# Exploring a helical minibinder against TsaE

The target is TsaE, a tRNA threonylcarbamoyladenosine biosynthesis protein from an Actinomycetales bacterium. The site combines short, leucine-rich helices, nonpolar side chains on neighbouring strands, and loops bearing charged residues.

Target sequence: MQIKSPEAMQALGKRIGAELKVGDVVALVGPLGAGKTELTKGIAAAFGIEEVTSPTFVIARSYRSNPPLIHMDAYRLLAGANPLFELEDLDLDAEKAITVIEWGGELVEKISNQYLEIQINRDSDIREVSIVGHGSRWQGFSI

Starting binder, 87 residues: MSLEELRERSRELVERFIKVAQDYFRTAEEIIERLEERIGEGGEEVRELRREYRELRDDFIIAALQFLMRAAKIGRMFRRLIEKAEQ

Computed backbone of the complex, before any changes:
């Protein structure tokens, strides 16, 4: 599908967020500046969270929603100062939260066998978004 | 050394391990960048080196994330059980 503005990306994120349940994992795949954070803002808005920023200097952020929302950027592991302390402090329990992970698609396959993959391709100001469900949880899913 | 001091040492050891790995990747990236400048990004061997490096980096991220998440869980269990044992 084609997404023509940041506002449209957030609206898509909100529609996806409305379909998420406890324990769900969403993998955001795309180059820097593709709109992964804008999509995450939309997902978070579905849970009443209005202030989402990229975890630029940390590997993960946790938001107090029901269920809790975990936003991770796995590539921050190579730049973060204290990733173990950060993960300990967040008390991450993926089975009791919704997890949104920014990284290069195939990494999630090695960690989870059930996840929603969202690819955002950057051609210009227009983004091409594809959504693929992995595992029985996502069987027949469409937006 | 107390149980709490051992717990803190274990946490610091994990962070030192990650820091060393980060330093390796930063250094490896600089080497590759300088080789690309001097030999040219179009060189077959330089392109292959860049591909091999990316694969190694991504493999490390996956393994380290899994390790850190489990180490964090164990660390929280250490804290809870040490508090119980020292009542």

All structures and binding effects described here are computed, and however reasonable they seem, none has been measured. Each mutant is made from and compared with the reference, the best design so far, which is initially the starting binder.

## Glu15Trp + Gln66Glu

What happens with tryptophan at position 15 in binder helix 1 and glutamate at 66 in helix 2? The pair is predicted to impair binding. Glu15 hydrogen-bonds to the backbone of target Leu84 and Phe85, whereas tryptophan only rests against target Asn82. Position 66 also loses its contact with target Ile111, so either change could be responsible.

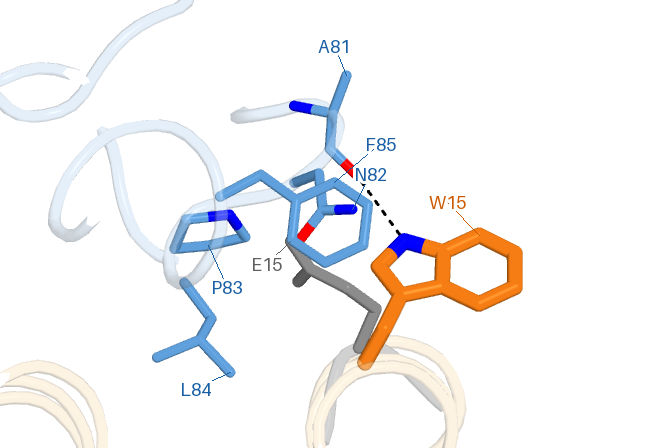
Glu15Trp near target Asn82, Leu84 and Phe85, with the old side chain gray, the new one orange and target residues blue. Only one of the repeated predictions is pictured each time, with dashes for its possible hydrogen bonds; a bond that most other predictions lack is treated as absent in the text.

## Arg11Trp + Glu15Leu + Asp59Glu

How does the binder respond to two nonpolar residues in helix 1 and a longer acid in helix 2? Predicted binding is impaired, and the mutant cannot be placed reliably on the target. In the reference, Arg11 and Asp59 form salt bridges with target Glu88 and Lys110, respectively. Tryptophan cannot supply Arg11's charge, nor leucine Glu15's hydrogen bonds, although the individual effects are not separated.

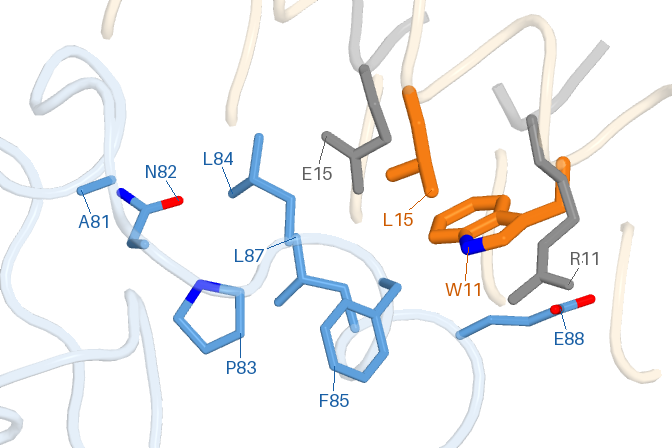
Glu15Leu and Arg11Trp beside target Leu84, Phe85 and Glu88.

## Ile62Leu + Ala71Leu

What do two leucines in helix 2 do? They are predicted to leave binding about the same, and the reference stays. Leu62 lies against target Leu107 and Lys110 just as isoleucine does. Position 71 only grazes target Leu84 with either side chain, so the added bulk seems to find little use.

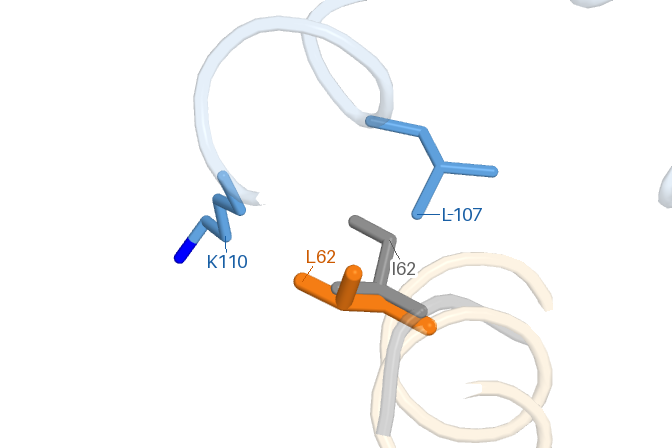
Ile62Leu with target Leu107 and Lys110.

## Glu15Thr + Ala71Tyr

What follows from a short polar residue at 15 and an aromatic one at 71? This mutant is predicted to impair binding. Threonine hardly reaches target Leu84 and makes neither of glutamate's backbone hydrogen bonds. Tyr71 gains contact with target Leu87, but binder Arg76 loses its hydrogen bond to that residue's backbone. Lost polar contacts may outweigh the new packing.

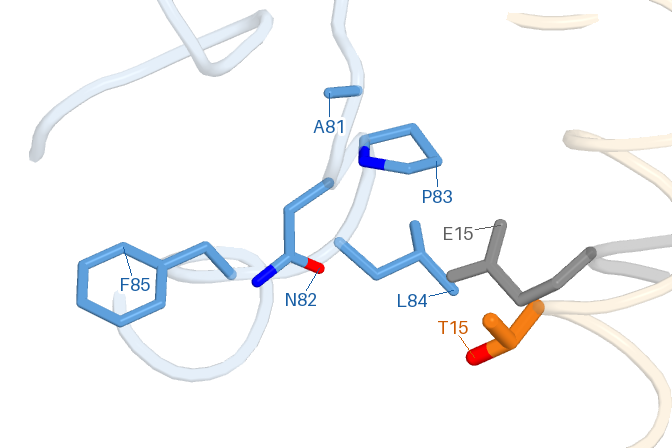
Glu15Thr near target Asn82, Leu84 and Phe85.

## Ile61Val + Leu65Val

How does trimming two nonpolar side chains in helix 2 affect binding? Little change is predicted, so the reference is kept. Val61 retains target Ala74 and Leu78 but loses Tyr75, while position 65 exchanges target Met72 and Trp103 for Leu107. Binder Asp59 loses its salt bridge too. This patch appears to accept more than one nonpolar arrangement.

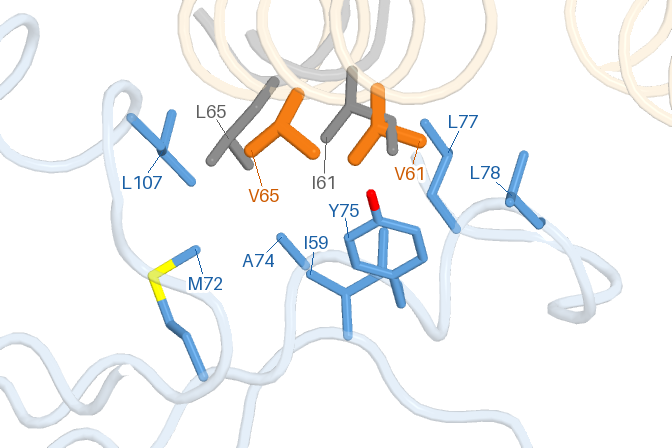
Ile61Val and Leu65Val among target Met72, Ala74, Tyr75, Leu78 and Leu107.

## Ala71Gly

Does the methyl group at 71 matter? Removing it is predicted to impair binding. Both residues merely brush target Leu84 and Glu88, so direct contact does not explain the result. Further off, binder Asp58 and Asp59 lose their polar links to target Tyr75 and Lys110. Glycine favors helices less than alanine and may loosen helix 2.

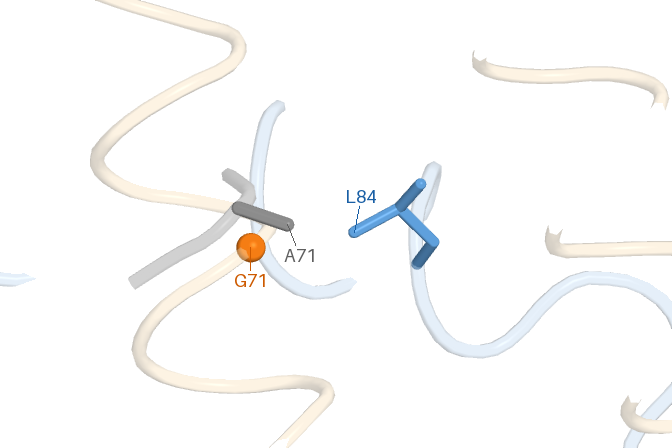
Ala71Gly beside target Leu84.

## Arg11Tyr + Gln66Asn

What comes of tyrosine at 11 and a shorter amide at 66? Together they are predicted to impair binding. Tyr11 replaces the salt bridge to target Glu88 with a hydrogen bond and loses target Phe85, while Asn66 no longer reaches target Ile111. Binder Arg79 picks up a salt bridge to target Glu88, apparently without making up the difference.

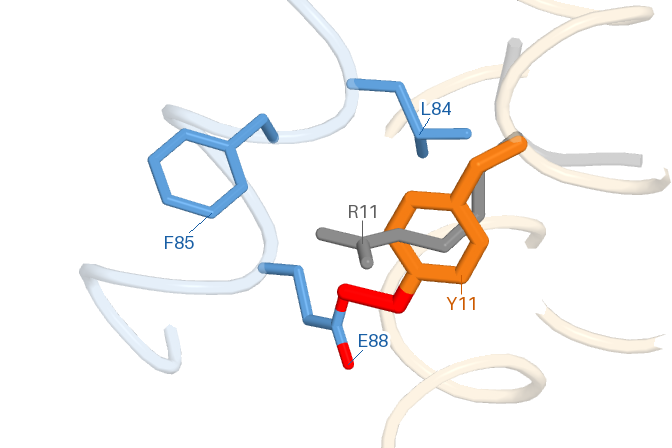
Arg11Tyr with target Leu84, Phe85 and Glu88.

## Ile18Gln + Leu65Phe

How does a polar residue in helix 1 combine with an aromatic ring in helix 2? The changes are predicted to impair binding, and no dependable bound arrangement emerges. In the reference, Ile18 rests on target Pro83, and Leu65 on target Met72 and Trp103. Glutamine may suit the first nonpolar contact poorly, or phenylalanine may crowd the second.

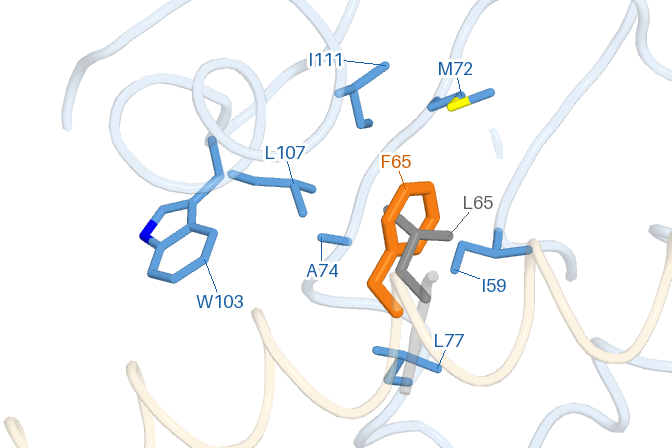
Ile18Gln's companion change, Leu65Phe, near target Met72, Trp103 and Leu107.

## Phe78Gln

What if phenylalanine 78 in helix 2 becomes polar? Predicted binding is essentially unchanged, and the reference stands. Neither side chain makes lasting contact with the target. Binder Asp58 and Asp59 lose the same polar links as with Ala71Gly, which suggests that those losses alone do not account for the glycine result.

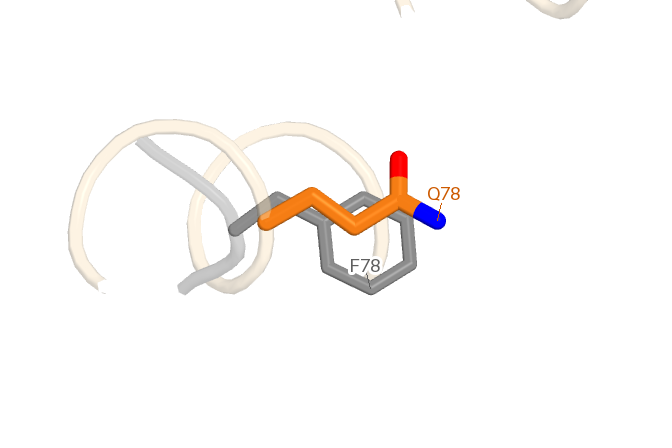
Phe78Gln, with no target residue near enough to be drawn.

## Arg11Asn + Ala72Tyr + Arg76Asp

What is the effect of replacing an arginine in each helix and enlarging position 72 in helix 2? The combination is predicted to impair binding severely, leaving the binder's placement uncertain. All three original residues meet target Leu87 or Glu88. Removing two positive charges and adding a negative one near this acidic stretch is a plausible cause, as is crowding by tyrosine.

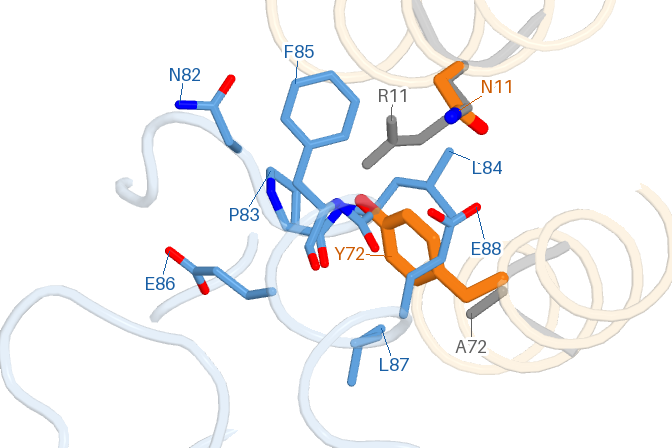
Ala72Tyr and Arg11Asn near target Leu84, Leu87 and Glu88, with the mutant laid onto the earlier design's pose.

## Asp59Glu + Arg76Gln

How does helix 2 fare with a longer acid at 59 and a neutral amide at 76? This pair is predicted to improve binding and becomes the reference. Glu59 gives up the salt bridge to target Lys110 and lies against target Glu109, despite their like charges. Gln76 hydrogen-bonds to the backbone of target Glu88 instead of Leu87. Binder Asp58, Ile62 and Leu65 also find new packing partners, but the contacts offer no clear explanation for the gain.

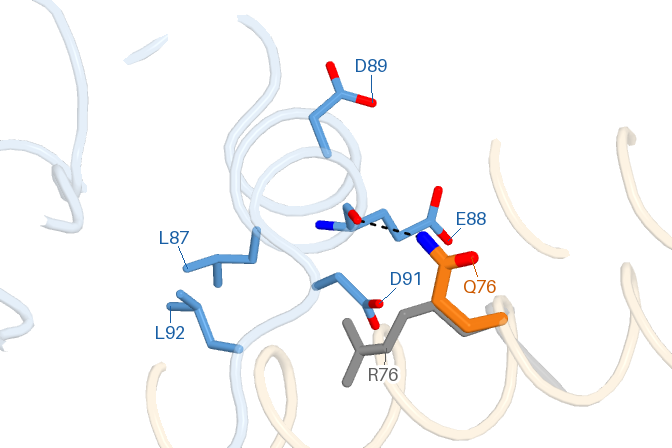
Arg76Gln beside target Leu87, Glu88 and Asp91.

## Ile62Val + Leu68Tyr

What happens when helix 2 gets a smaller residue at 62 and a larger one at 68? Binding is predicted to be greatly impaired, with no trustworthy model of the complex. In the reference, Ile62 touches target Trp103, Glu109 and Ile111, while Leu68 sits among target Leu77, Pro83 and Leu84. Tyrosine's ring and hydroxyl may fit that nonpolar cluster poorly, though the change is not tested alone.

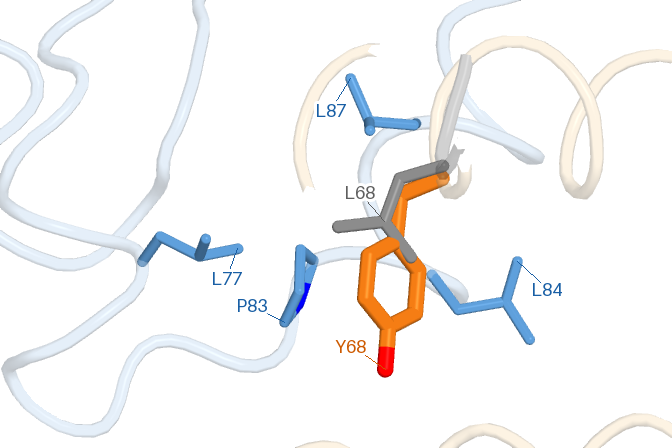
Leu68Tyr among target Leu77, Pro83, Leu84 and Leu87.

## Ile62Ala

What does shortening position 62 to alanine do on its own? It is predicted to make little difference to binding and is not kept. Alanine still touches target Trp103 but loses Glu109 and Ile111. Bulk here seems dispensable, which points toward Leu68Tyr as the likelier problem in the previous mutant.

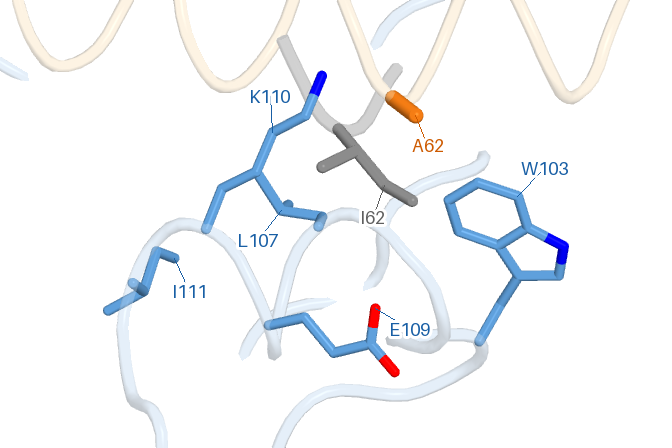
Ile62Ala with target Trp103, Glu109 and Ile111.

## Glu15Leu

How does leucine at 15 behave as a single change? It is predicted to impair binding sharply, and the binder has no reliable position on the target. Leucine's side chain cannot accept hydrogen bonds from the backbone of target Leu84 and Phe85. Every mutant replacing Glu15 so far fares worse, consistent with those bonds anchoring helix 1.

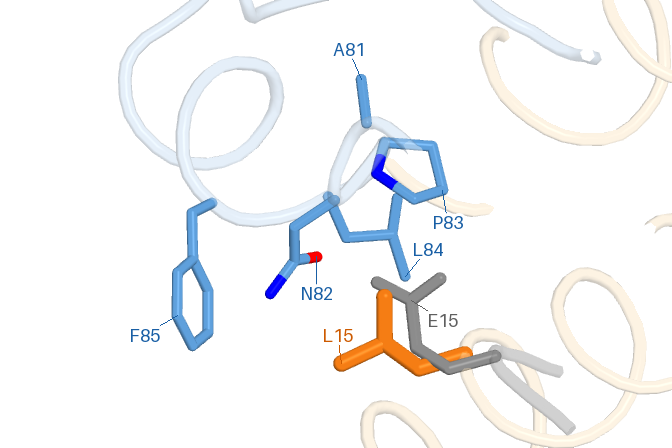
Glu15Leu near target Asn82, Leu84 and Phe85.

## Glu55Ala + Ala71Ser

What results from alanine at 55 and serine at 71, both in helix 2? The prediction is impaired binding. Position 55 loses contact with target Val108, and binder Ile62 shifts from target Glu109 and Ile111 to Leu107. Ser71 only skims target Leu84. Like glycine, serine favors helices less than alanine or leucine, but its share of the effect is unknown.

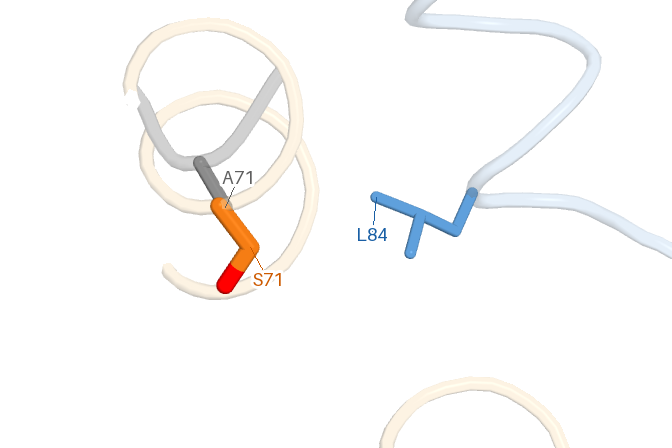
Ala71Ser beside target Leu84.

## Glu55Arg + Ile62Ala + Gln66Lys

What if helix 2 gains two basic residues while position 62 shrinks? These changes are predicted to improve binding, and all three enter the reference. Arg55 loses target Val108 and finds no steady partner, while Ala62 keeps only target Trp103. Lys66 lies against target Ile111, replacing glutamine's hydrogen bond to its backbone. Binder Leu65 and Met69 gain contact with target Met72, and Leu65 also reaches target Ile101.

Since Ile62Ala alone has little effect, the gain probably involves the other changes. Added positive charge may suit this acidic surface, or the helix may seat better.

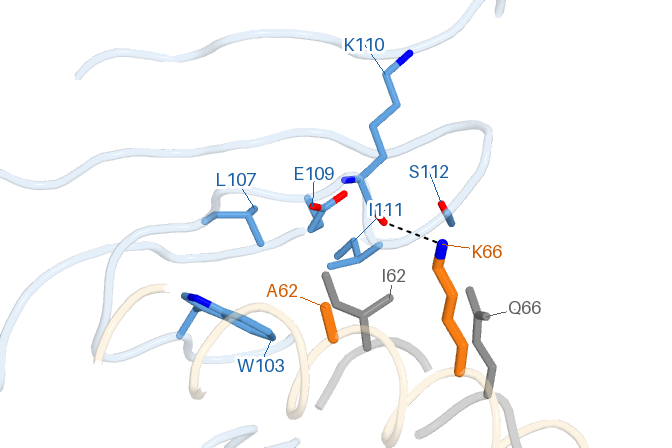
Ile62Ala and Gln66Lys near target Trp103, Glu109, Lys110 and Ile111.

## Met69Leu

Can leucine stand in for methionine at 69 in helix 2? The swap is predicted to impair binding. Met69 spans target Met72 and Leu87, whereas leucine touches only Leu87. Binder Arg57 and Glu59 also lose contacts. Methionine's longer, unbranched side chain probably bridges the two nonpolar residues more easily.

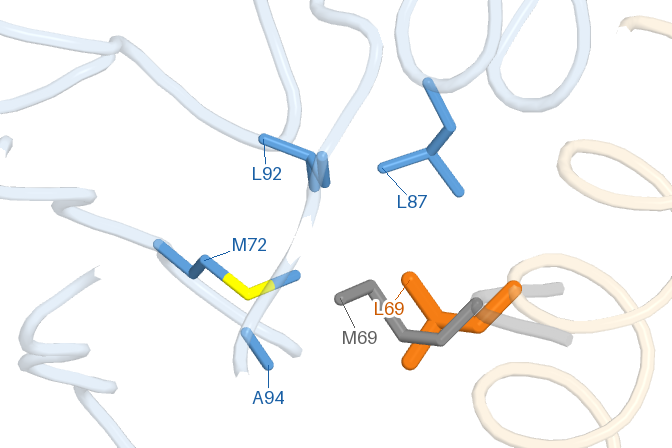
Met69Leu with target Met72 and Leu87.

## Gln76Arg

What does returning arginine to position 76 do in this background? It is predicted to improve binding and is carried forward. Glutamine hydrogen-bonds to the backbone of target Glu88. Arginine keeps that bond, adds others to the backbone of target Leu87 and Leu92, and lies against target Asp91. It also takes over the salt bridge to target Asp93 from binder Lys73.

Its reach, charge and hydrogen-bond donors appear well matched to this acidic loop. The earlier gain from Asp59Glu + Arg76Gln may therefore have come from Glu59, although the backgrounds differ.

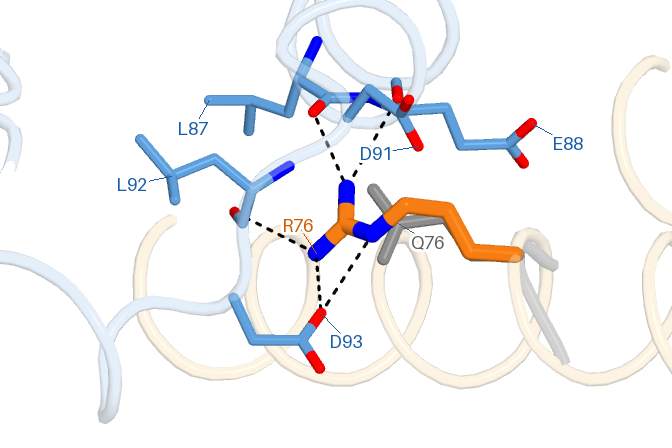
Gln76Arg with target Leu87, Glu88, Asp91, Leu92 and Asp93.

## The resulting design

The best design overall carries Glu55Arg + Asp59Glu + Ile62Ala + Gln66Lys. It is predicted to bind far better than the starting binder, and its interface is modelled with confidence.

Final sequence: MSLEELRERSRELVERFIKVAQDYFRTAEEIIERLEERIGEGGEEVRELRREYRRLRDEFIAAALKFLMRAAKIGRMFRRLIEKAEQ

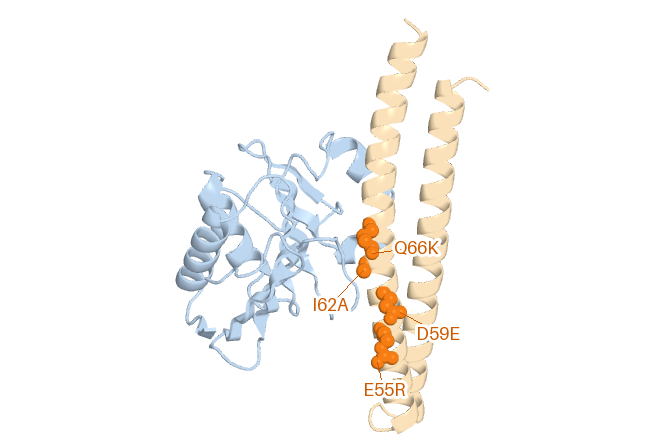
The final complex, with the target pale blue, the binder pale orange and side chains that differ from the start shown as orange spheres.

## What this target wants from a binder

The predictions favor a nonpolar center held between polar anchors. The best-supported anchors are binder Glu15, which accepts hydrogen bonds from the backbone of target Leu84 and Phe85, and Arg76, which engages the target's Leu87 to Asp93 stretch. Binder Arg11, paired with target Glu88, also seems worth keeping, though it is only ever changed alongside other residues.

In the center, the predictions favor methionine at 69 to span target Met72 and Leu87. Less directly, they support aliphatic side chains at binder positions 18, 61, 65 and 68, and a small residue at 72. Alanine suffices at 62, and Arg55, Glu59 and Lys66 are favored as parts of combinations.

The changes to avoid are a nonpolar replacement for Glu15, leucine at 69 and glycine at 71. Evidence from combined changes also cautions against aromatic bulk at 65, 68 or 72 and an acid at 76.